# Editing an antibody against a DUF2993 domain-containing protein

The starting design is an antibody Fv, with a heavy chain (HC) and a light chain (LC), set against a DUF2993 domain-containing protein from an Acidobacteriota bacterium.

Target sequence: MNWIVAAMVMLGAAAPAPQGGPPTAADGREFESALGRILLNAATPRRGEPREVIITERAVAGFLRFQAADSLPPGLADPELRMEAGGRLTVTATVDLDAVREQQSPGPLNPLRFLSGSVPVTAIGIVQSSRRTLTIRIESARVGALPVPATLVAELVQVYTRSDQYPDGIDVSEPIPLPSGIDAVRVESRRTVVVQ

Starting design: VH: EVQLVESGGGVVQPGRSLRLSCAASGFNFGVYAMHWVRQAPGKGLEWVAVIGVVGGNTYYADSVKGRFTISRDNSKSTLYLQMNNLRAEDTAVYYCARVLGVAIPSGGGPPVPLLYWGQGTLVTVSS VL: QSVLTQPPSVSAAPGQKVTISCSGSSSNIGSNMVSWYQQLPGTAPKLLIYDNNKRPSGIPDRFSGSKSGTSATLGITGLQTGDEADYYCGTRDSSTSTAVFGGGTKLTVL

A model of the two together, with the target as the first chain:
């Protein structure tokens, strides 16, 4: 009987904690440096063993907080991304639903169209890659305490990823081709490995 | 703090060449697309050229195709504009500018919008 | 000659609102995101609005942007004398694989 209590204690003890204090601008420059290595590898023909570039959870946090602060979508604040074993990715943010409603096309199945104000949002997905293709399976998502379906998450992602580079946004409900020069992406505990 | 500093402007005769430089600091230069934009005295902004990240594409305004070459040296965090066969209508203040977000490899035209701008360098083409 | 058409000038009194239009085509504004730039006298341009209606950090919310069809609009409320500047729209043109600007609008605050 005590194994249930022990498991709950071990899960609590294994919960990720911030390492090395709050993320800094230097952590975000580490993300930029990793991206630079990925781009250089993609541009340089190779022979032999695959090249790997590591993107840490902390580097992403620094980049989102400092370098990308001016490019966050309207109404999105405090984005956080947590990387866990087995390809698990958890994204959290605070979302101003009024700003989102001003930008998205209303869908008949969008239950958020009648809500307002700022609410926490959490989405959990499994990221896998195979044969230069990325897939994301949405396991769960919440707006505040309200669970939401994966199709709504995909719609919101597509709206939030609309940009000059992706005028139609990114559709995570479909397999996503990896960019040229990237063979695979693996999400691991507190890091993502880009294989080239 | 991001900084962009242009240099290399001056007075030149028509038909001559000039090379502009833009020194960048405060960010990882190699992961952002970079632009040149010019402004003739008393006139509006005219886009000139863009260069993508390492292995990225270049695009040019029709008015400068074949005469101007945009390039970058990521080890020196420096953007260049080689201007050949200069004409009077090339007289302008030349700005370098950095795009708002990091470049993600994808299809499409030149990445915009432009978040950071230098203070410009004046090129005068005059007999 | 500018690919994007803007009025050459607009004016209004302090505290009032103005709009500045930008007219293009299906290959530029119709298919791409619009940005707006402010150029104060003797200075480099500054980004005010990107992706049609988003403000970079540090731009007050009295600046707003919108896009409909092949046209875009910059709105400025609560005009201040410090808003006296030239304003440019900009976008990508997909048919030519270029970036393009409007001809600019001089805002006078009287």
């Amino acid at each position: 009987m005590n194994w249930i209590v022990a498991a709950m204690v071990m899960l609590g003890a294994a919960a990720p904690a911030p390492q090395g204090g709050p993320p800094t601008a230097a952590d975000g420059r580490e993300f930029e440096s990793a991206l630079g290595r990925i781009l250089l590898n993609a541009a340089t023909p190779r022979r032999g063993e695959p090249r790997e570039v590591i993107i840490t959870e902390r580097a992403v946090a620094g980049f989102l907080r400092f370098q990308a602060a001016d490019s966050l979508p309207p109404g999105l604040a405090d984005p956080e991304l947590r990387m866990e074993a087995g390809g698990r990715l958890t994204v959290t943010a605070t979302v101003d639903l009024d700003a989102v409603r001003e930008q998205q096309s209303p869908g008949p199945l969008n239950p958020l169209r009648f809500l307002s104000g700022s609410v926490p949002v959490t989405a959990i997905g499994i990221v896998q890659s195979s044969r230069r293709t990325l897939t994301i399976r949405i396991e769960s998502a919440r707006v505040g305490a309200l669970p939401v379906p994966a199709t709504l998450v995909a719609e919101l992602v597509q709206v939030y990823t609309r940009s000059d580079q992706y005028p139609d946004g990114i559709d995570v409900s479909e397999p996503i081709p990896l960019p040229s020069g990237i063979d695979a992406v693996r999400v691991e505990s507190r890091r993502t490995v880009v294989v080239q | 703090e991001v900084q962009l500093v242009e240099s290399g402007g001056g007075v030149v005769q028509p038909g001559r060449s000039l090379r502009l430089s833009c020194a960048a600091s405060g960010f990882n230069f190699g992961v952002y697309a970079m632009h040149w934009v010019r402004q003739a005295p008393g006139k509006g902004l005219e886009w000139v050229a863009v260069i993508g990240v390492v292995g990225g594409n270049t695009y040019y305004a029709d008015s400068v195709k074949g005469r101007f070459t945009i390039s970058r040296d990521n080890s020196k965090s420096t953007l260049y504009l080689q201007m050949n066969n200069l004409r009077a209508e090339d007289t302008a203040v030349y700005y370098c500018a950095r795009v708002l977000g990091v470049a993600i490899p994808s299809g499409g035209g030149p990445p915009v919008p432009l978040l950071y701008w230098g203070q410009g360098t004046l090129v005068t083409v005059s007999s | 000659q500018s690919v994007l058409t803007q009025p050459p000038s607009v004016s209004a009194a302090p505290g009032q609102k103005v709009t500045i239009s930008c007219s293009g085509s299906s290959s530029n504004i119709g298919s791409n995101m619009v940005s707006w730039y402010q150029q104060l006298p003797g200075t480099a341009p500054k980004l005010l609005i990107y992706d049609n209606n988003k403000r970079p950090s540090g731009i007050p919310d009295r600046f707003s942007g919108s896009k409909s069809g092949t046209s875009a609009t910059l709105g400025i409320t609560g005009l201040q004398t410090g808003d006296e500047a030239d304003y440019y729209c900009g976008t990508r043109d997909s048919s030519t694989s270029t970036a393009v600007f409007g001809g600019g609008t001089k805002l006078t605050v009287l």

Numbering runs sequentially along each chain, and binder residues are marked HC or LC. The heavy chain rests on a target helix bearing Glu32, Leu35, Leu39 and Leu40, and its CDR-H3 loop also reaches Phe63, Asp70 and Ser71. The light chain meets Asp70, Pro74 and the loop from Arg162 to Asp164.

All structures and binding outcomes here are computed, and none has been tested experimentally. Each trial edits the working design, meaning the best so far.

## Trial 1: LC Y50D

LC Tyr50, a framework residue, hydrogen-bonds to the backbone of target Asp70. How does LC Y50D affect predicted binding?

Negatively, and by a lot. The variant has no reliable pose, so its contacts are unknown. Placing a carboxylate near the acidic Asp70 is a plausible cause.

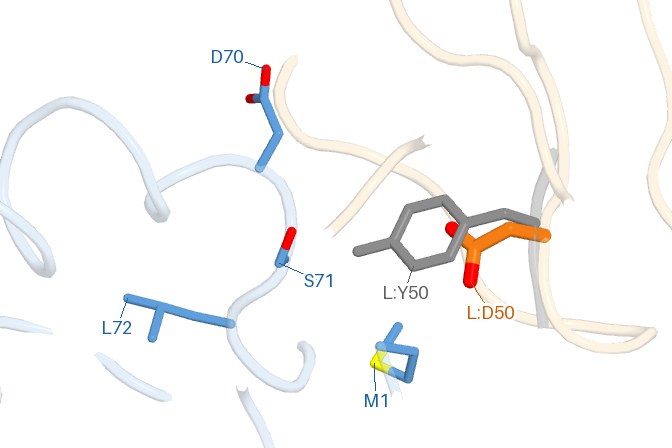
LC Y50D near target Asp70, Ser71 and Leu72, with the old side chain gray, the new one orange and target residues blue. These views use one predicted model apiece and draw its polar contacts as dashes; only those that persist from model to model count as bonds in the text.

## Trial 2: HC N28T/G101N and LC P56G

HC Asn28 lies against target Glu32 and bonds to it through the backbone. HC Gly101 has no lasting contact, and LC Pro56 grazes Asp70. Does HC N28T/G101N with LC P56G give the target a stronger partner?

Yes, a stronger one is predicted, and these edits enter the working design. HC Thr28 keeps the old contacts and adds a side-chain hydrogen bond to Glu32, while HC Asn101 bonds to Ser71. LC Gly56 stays clear, though neighboring LC Ser57 gains a bond to Asp70. The added polar pairings probably help, but no edit can be credited alone.

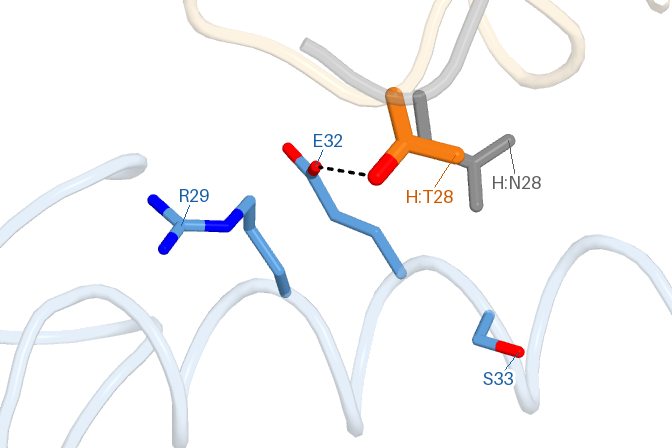
HC N28T beside target Arg29, Glu32 and Ser33.

## Trial 3: HC T28D/Y32W and LC R55Q

HC Thr28 and HC Tyr32 both hydrogen-bond to target Glu32, while LC Arg55 only brushes Pro74 and Gln103. Suppose someone swaps in HC T28D/Y32W and LC R55Q. Is that an upgrade?

No, it is a large predicted downgrade, with no dependable pose. Aspartate may repel Glu32, and tryptophan lacks tyrosine's hydroxyl, but the edits' effects cannot be separated.

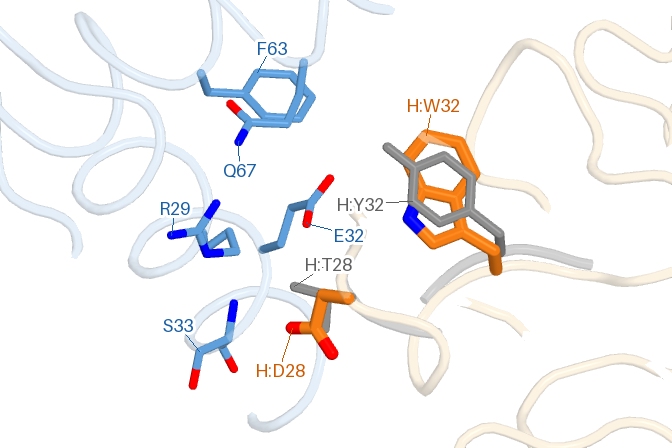
HC T28D/Y32W overlaid on the earlier design's pose, near target Arg29, Glu32, Phe63 and Gln67.

## Trial 4: LC K54M

LC Lys54, in CDR-L2, hydrogen-bonds to the backbone of target Arg162. What does LC K54M do to binding?

It weakens predicted binding. Methionine settles against Pro73 and Pro74 but has no amine to offer the backbone. The nonpolar contact apparently fails to repay the lost bond.

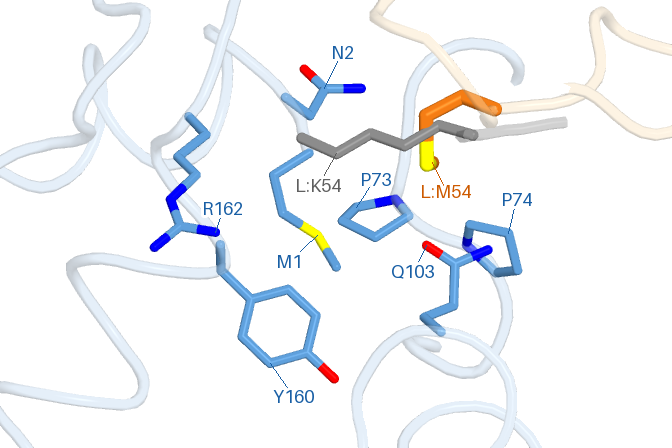
LC K54M among target Pro73, Pro74, Tyr160 and Arg162.

## Trial 5: HC N101F

HC Asn101, in CDR-H3, hydrogen-bonds to target Ser71. Could you check whether HC N101F makes a stronger partner?

It makes a far weaker one in the model. The ring touches Trp3, Ile4 and Ser71, but the hydrogen bond disappears, and LC Asp51 loses its hold on Ser163 and Asp164. Bulk here may both sacrifice a polar pairing and disturb the light chain's fit.

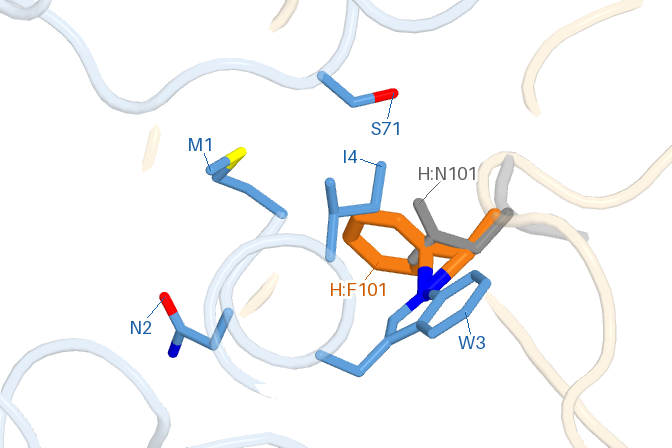
HC N101F near target Trp3, Ile4 and Ser71.

## Trial 6: LC Y50G

In the working design, LC Tyr50 hydrogen-bonds to the backbone of target Ser71. Would swapping in LC Y50G be an upgrade?

Yes, a predicted upgrade, and it is carried forward. Glycine makes no lasting contact, and some contacts elsewhere vanish, although LC Arg92 now presses against Asp164. Removing the ring may let the surfaces settle together. Since tyrosine proves dispensable, aspartate's charge is the likelier problem in trial 1.

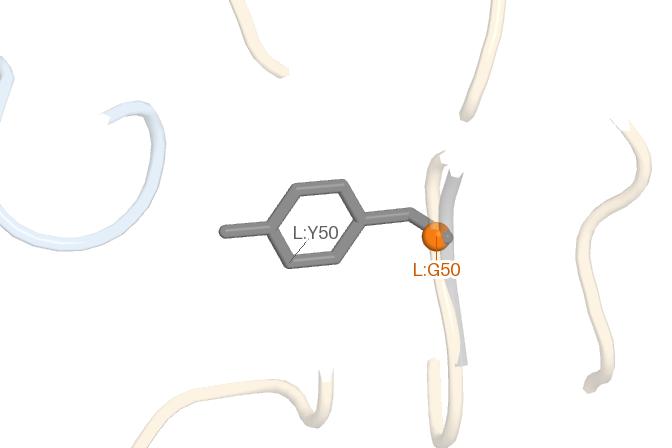
LC Y50G, with the previous binder overlaid on the variant's pose and no target residue close enough to draw.

## Trial 7: HC L100F

HC Leu100, in CDR-H3, lightly touches target Asp70 and Ser71. How is binding affected by HC L100F?

Very negatively, the model predicts. Phenylalanine rests on Ser71, and HC Val54 regains contact with Leu40, so the contacts do not explain the drop. A rigid ring may fit poorly beside this polar patch.

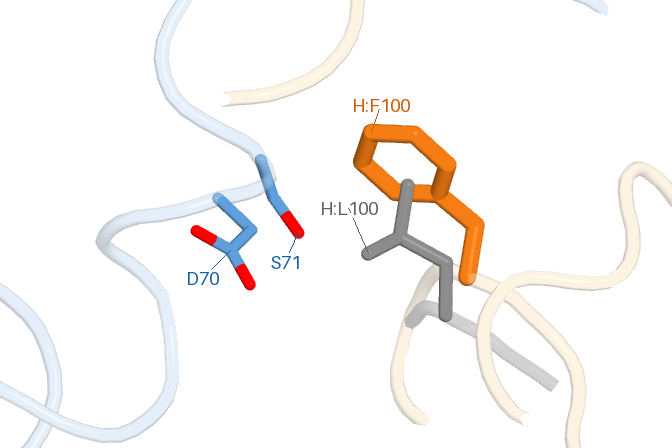
HC L100F beside target Asp70 and Ser71.

## Trial 8: HC G109R

HC Gly109, in CDR-H3, has no persistent target contact. Does HC G109R offer the target a stronger partner?

Yes, predicted binding is stronger, and the edit joins the working design. Arginine makes no persistent contact either, but the pose shifts. HC Pro105 reaches Pro179, HC Pro111 meets Gln165, and the HC Val112 backbone bonds to Asp164, while a few other contacts lapse. The benefit seems indirect, perhaps because replacing flexible glycine changes the loop's preferred shape.

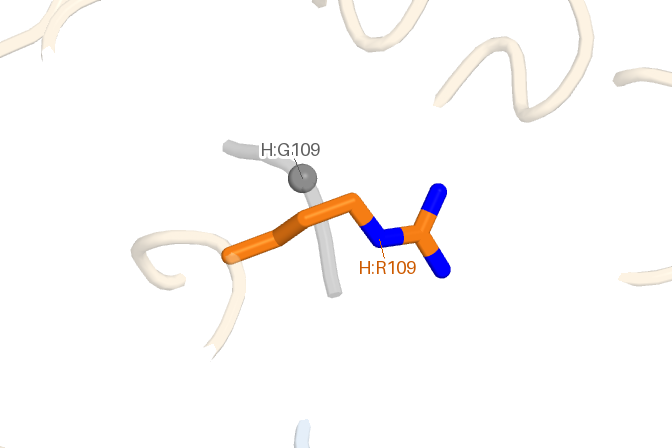
HC G109R, with the previous binder overlaid on the variant's pose and no target residue close enough to draw.

## Trial 9: HC F27W/P105T and LC S57F

HC Phe27 skims target Glu32, HC Pro105 lies against Leu39 and Pro179, and LC Ser57 touches Asp70 and bonds to it through the backbone. Suppose HC F27W/P105T and LC S57F go in. Is that an upgrade?

No, a predicted downgrade. HC Trp27 stays off the target, HC Thr105 keeps only Pro179, and LC Phe57 touches Asp70 without bonding. HC Thr28 also loses its backbone bond to Glu32. Any of these losses could contribute.

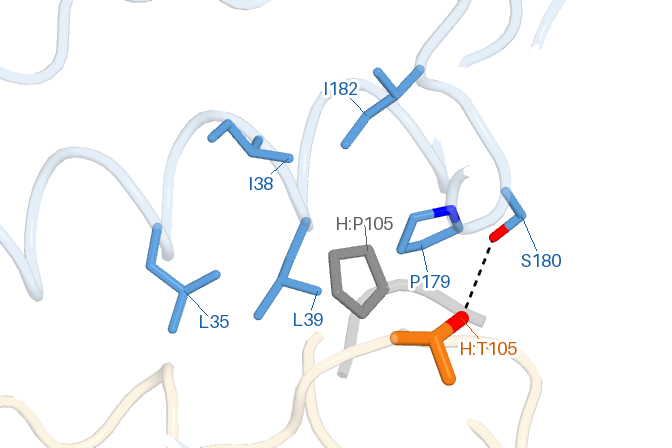
HC P105T near target Leu35, Leu39 and Pro179.

## Trial 10: HC Y32P

HC Tyr32, in CDR-H1, sits against target Glu32 and hydrogen-bonds to it. How does binding respond to HC Y32P?

Predicted binding falls sharply, and no trustworthy pose emerges. Proline removes both ring and hydroxyl, which probably undoes the pairing with Glu32. It may also distort the loop.

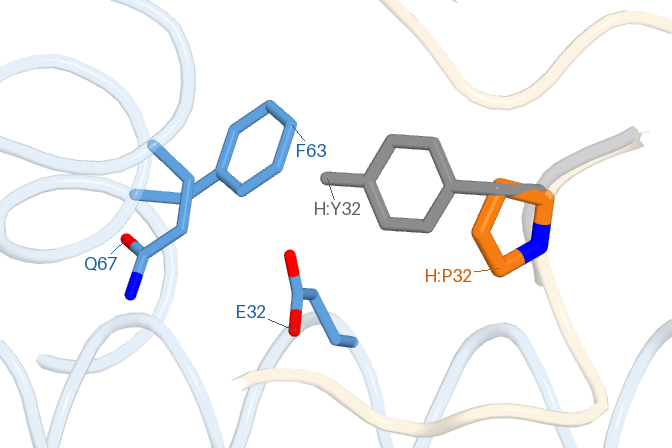
HC Y32P overlaid on the earlier design's pose, near target Glu32, Phe63 and Gln67.

## Trial 11: LC S97N

LC Ser97, in CDR-L3, makes no regular target contact. Can you tell whether LC S97N yields a stronger partner?

It yields an equivalent one in the prediction, so serine stays. Asparagine also remains off the target, and this small polar exchange seems to leave the interface alone.

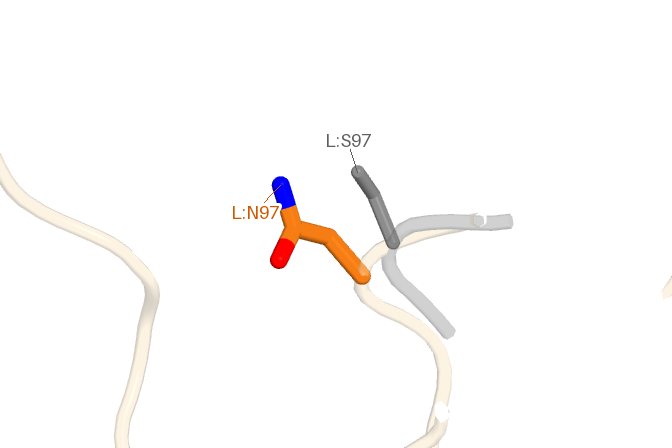
LC S97N, with no target residue close enough to draw.

## Trial 12: HC Y32A/P105R and LC K54Y

HC Tyr32 bonds to target Glu32, and HC Pro105 contacts Leu39 and Pro179. LC Lys54 lies along Pro73 and Pro74 and bonds to the Arg162 backbone. Would HC Y32A/P105R with LC K54Y be an upgrade?

No, the model gives a steep downgrade and cannot place the binder with confidence. Alanine cannot replace tyrosine's bond, arginine brings charge to a nonpolar patch, and tyrosine lacks lysine's amine. Which matters most is unresolved.

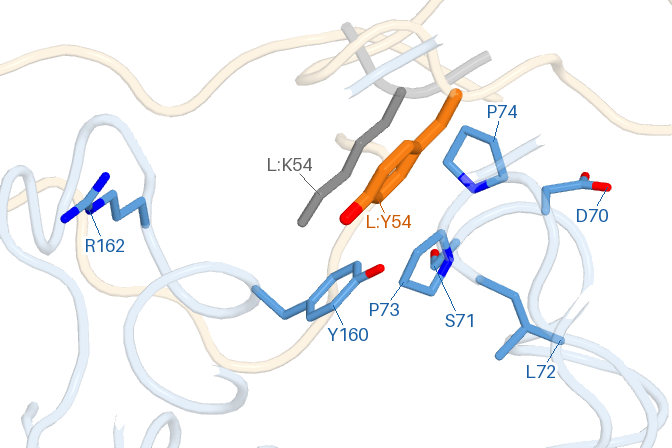
LC K54Y near target Pro73, Pro74, Tyr160 and Arg162.

## Trial 13: HC V102P

HC Val102 nestles against target Leu35 and Phe63, and its backbone bonds to Gln165. How is predicted binding affected by HC V102P?

It isn't, really, and valine stays. Proline keeps the Leu35 and Phe63 contacts, though the backbone bond goes and HC Val53 and HC Val54 lose touch with Leu39 and Ala43. Compact nonpolar contact seems to be what counts here.

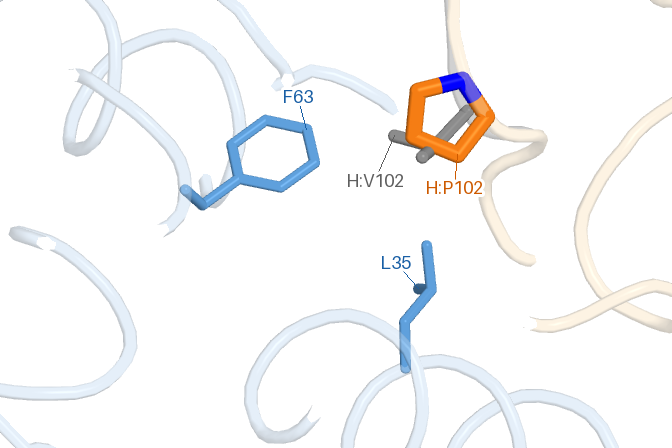
HC V102P beside target Leu35 and Phe63.

## Trial 14: HC A33V/V112T/P113Q

HC Ala33 is off the interface, the HC Val112 backbone bonds to target Asp164, and HC Pro113 rests against that same aspartate. Does HC A33V/V112T/P113Q make a stronger partner?

No, a weaker one is predicted. HC Val33 remains clear, HC Thr112 adds a side-chain bond to Asp164, and HC Gln113 still touches it. However, HC Leu115 leaves Asp70, and LC Lys54 leaves Pro73 and Pro74. Together, the edits may unsettle the fit more than the new bond helps.

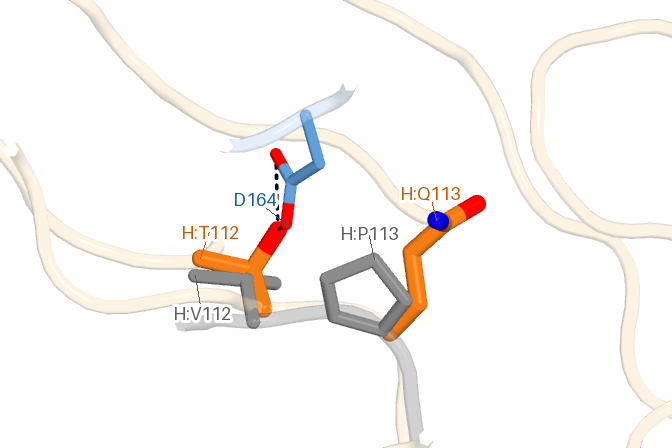
HC V112T/P113Q beside target Asp164.

## Trial 15: HC V54I

HC Val54, in CDR-H2, contacts target Ala43. Suppose someone makes HC V54I. Is that an upgrade?

No, predicted binding is more of a wash, so valine remains. Isoleucine reaches Leu39 and Leu40 as well as Ala43, while LC Lys54 loses Pro73. This nonpolar surface appears to accept extra bulk without rewarding it.

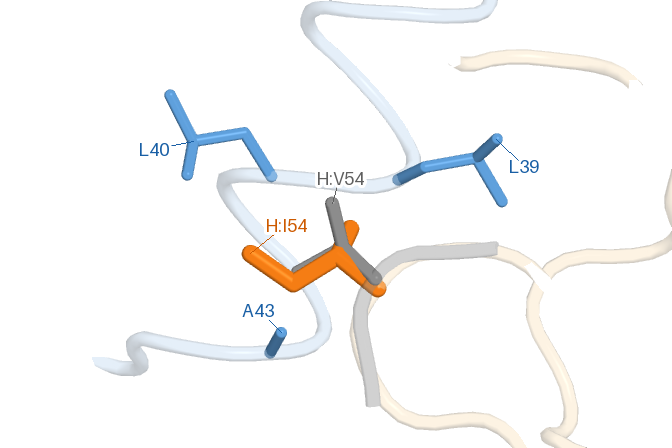
HC V54I beside target Leu39, Leu40 and Ala43.

## Trial 16: LC R92K

LC Arg92, in CDR-L3, forms a salt bridge with target Asp164. What effect does LC R92K have on binding?

A negative one, by prediction. Lysine keeps the salt bridge, but HC Pro111 and HC Pro113 lose contact with Gln165 and Asp164. Arginine's broad guanidinium group may support this junction in a way that charge alone cannot.

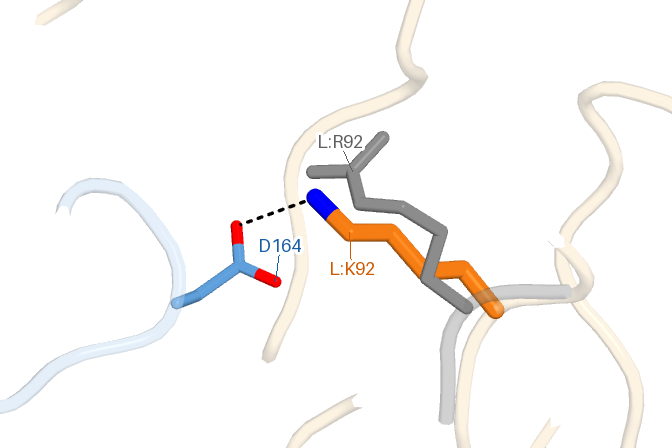
LC R92K beside target Asp164.

## The resulting design

The best design is the one from trial 8, carrying HC N28T/G101N/G109R and LC Y50G/P56G. Its interface is modeled with confidence, and its predicted binding is far better than the starting design's.

Final design: VH: EVQLVESGGGVVQPGRSLRLSCAASGFTFGVYAMHWVRQAPGKGLEWVAVIGVVGGNTYYADSVKGRFTISRDNSKSTLYLQMNNLRAEDTAVYYCARVLNVAIPSGGRPPVPLLYWGQGTLVTVSS VL: QSVLTQPPSVSAAPGQKVTISCSGSSSNIGSNMVSWYQQLPGTAPKLLIGDNNKRGSGIPDRFSGSKSGTSATLGITGLQTGDEADYYCGTRDSSTSTAVFGGGTKLTVL

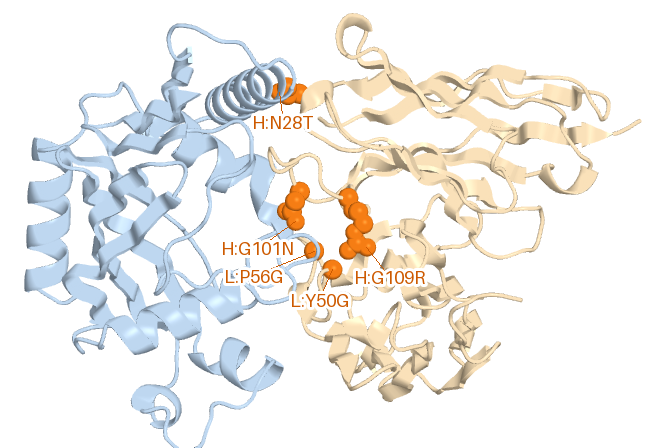
The whole final complex, with the target pale blue, the binder pale orange and side chains that differ from the start as orange spheres.

## What this target wants from a binder

The predictions favor hydroxyl-bearing partners for target Glu32, supplied by HC Thr28 and HC Tyr32. Every variant replacing that tyrosine fares far worse, although only proline is tried alone. The nonpolar surface of Leu35, Leu39, Ala43 and Phe63 suits compact hydrophobic residues: HC Val31, Val53, Val54, Val102 and Pro105.

Around target Asp70 and Ser71, the models favor modest size and neutral polar partners, with HC Leu100, HC Asn101 and LC Ser57 in contact and glycine at LC position 50. They disfavor phenylalanine at HC positions 100 and 101 and aspartate at LC position 50.

The target loop from Arg162 to Tyr166 is best served in the models by LC Lys54 bonding to its backbone and LC Arg92 pairing with Asp164, supported by LC Met33, LC Asp51 and CDR-H3. Methionine for that lysine and lysine for that arginine are both disfavored. Arginine is preferred to glycine at HC position 109, apparently for its effect on the pose. Throughout, an added contact is no guarantee of better predicted binding, especially when it disturbs the fit elsewhere.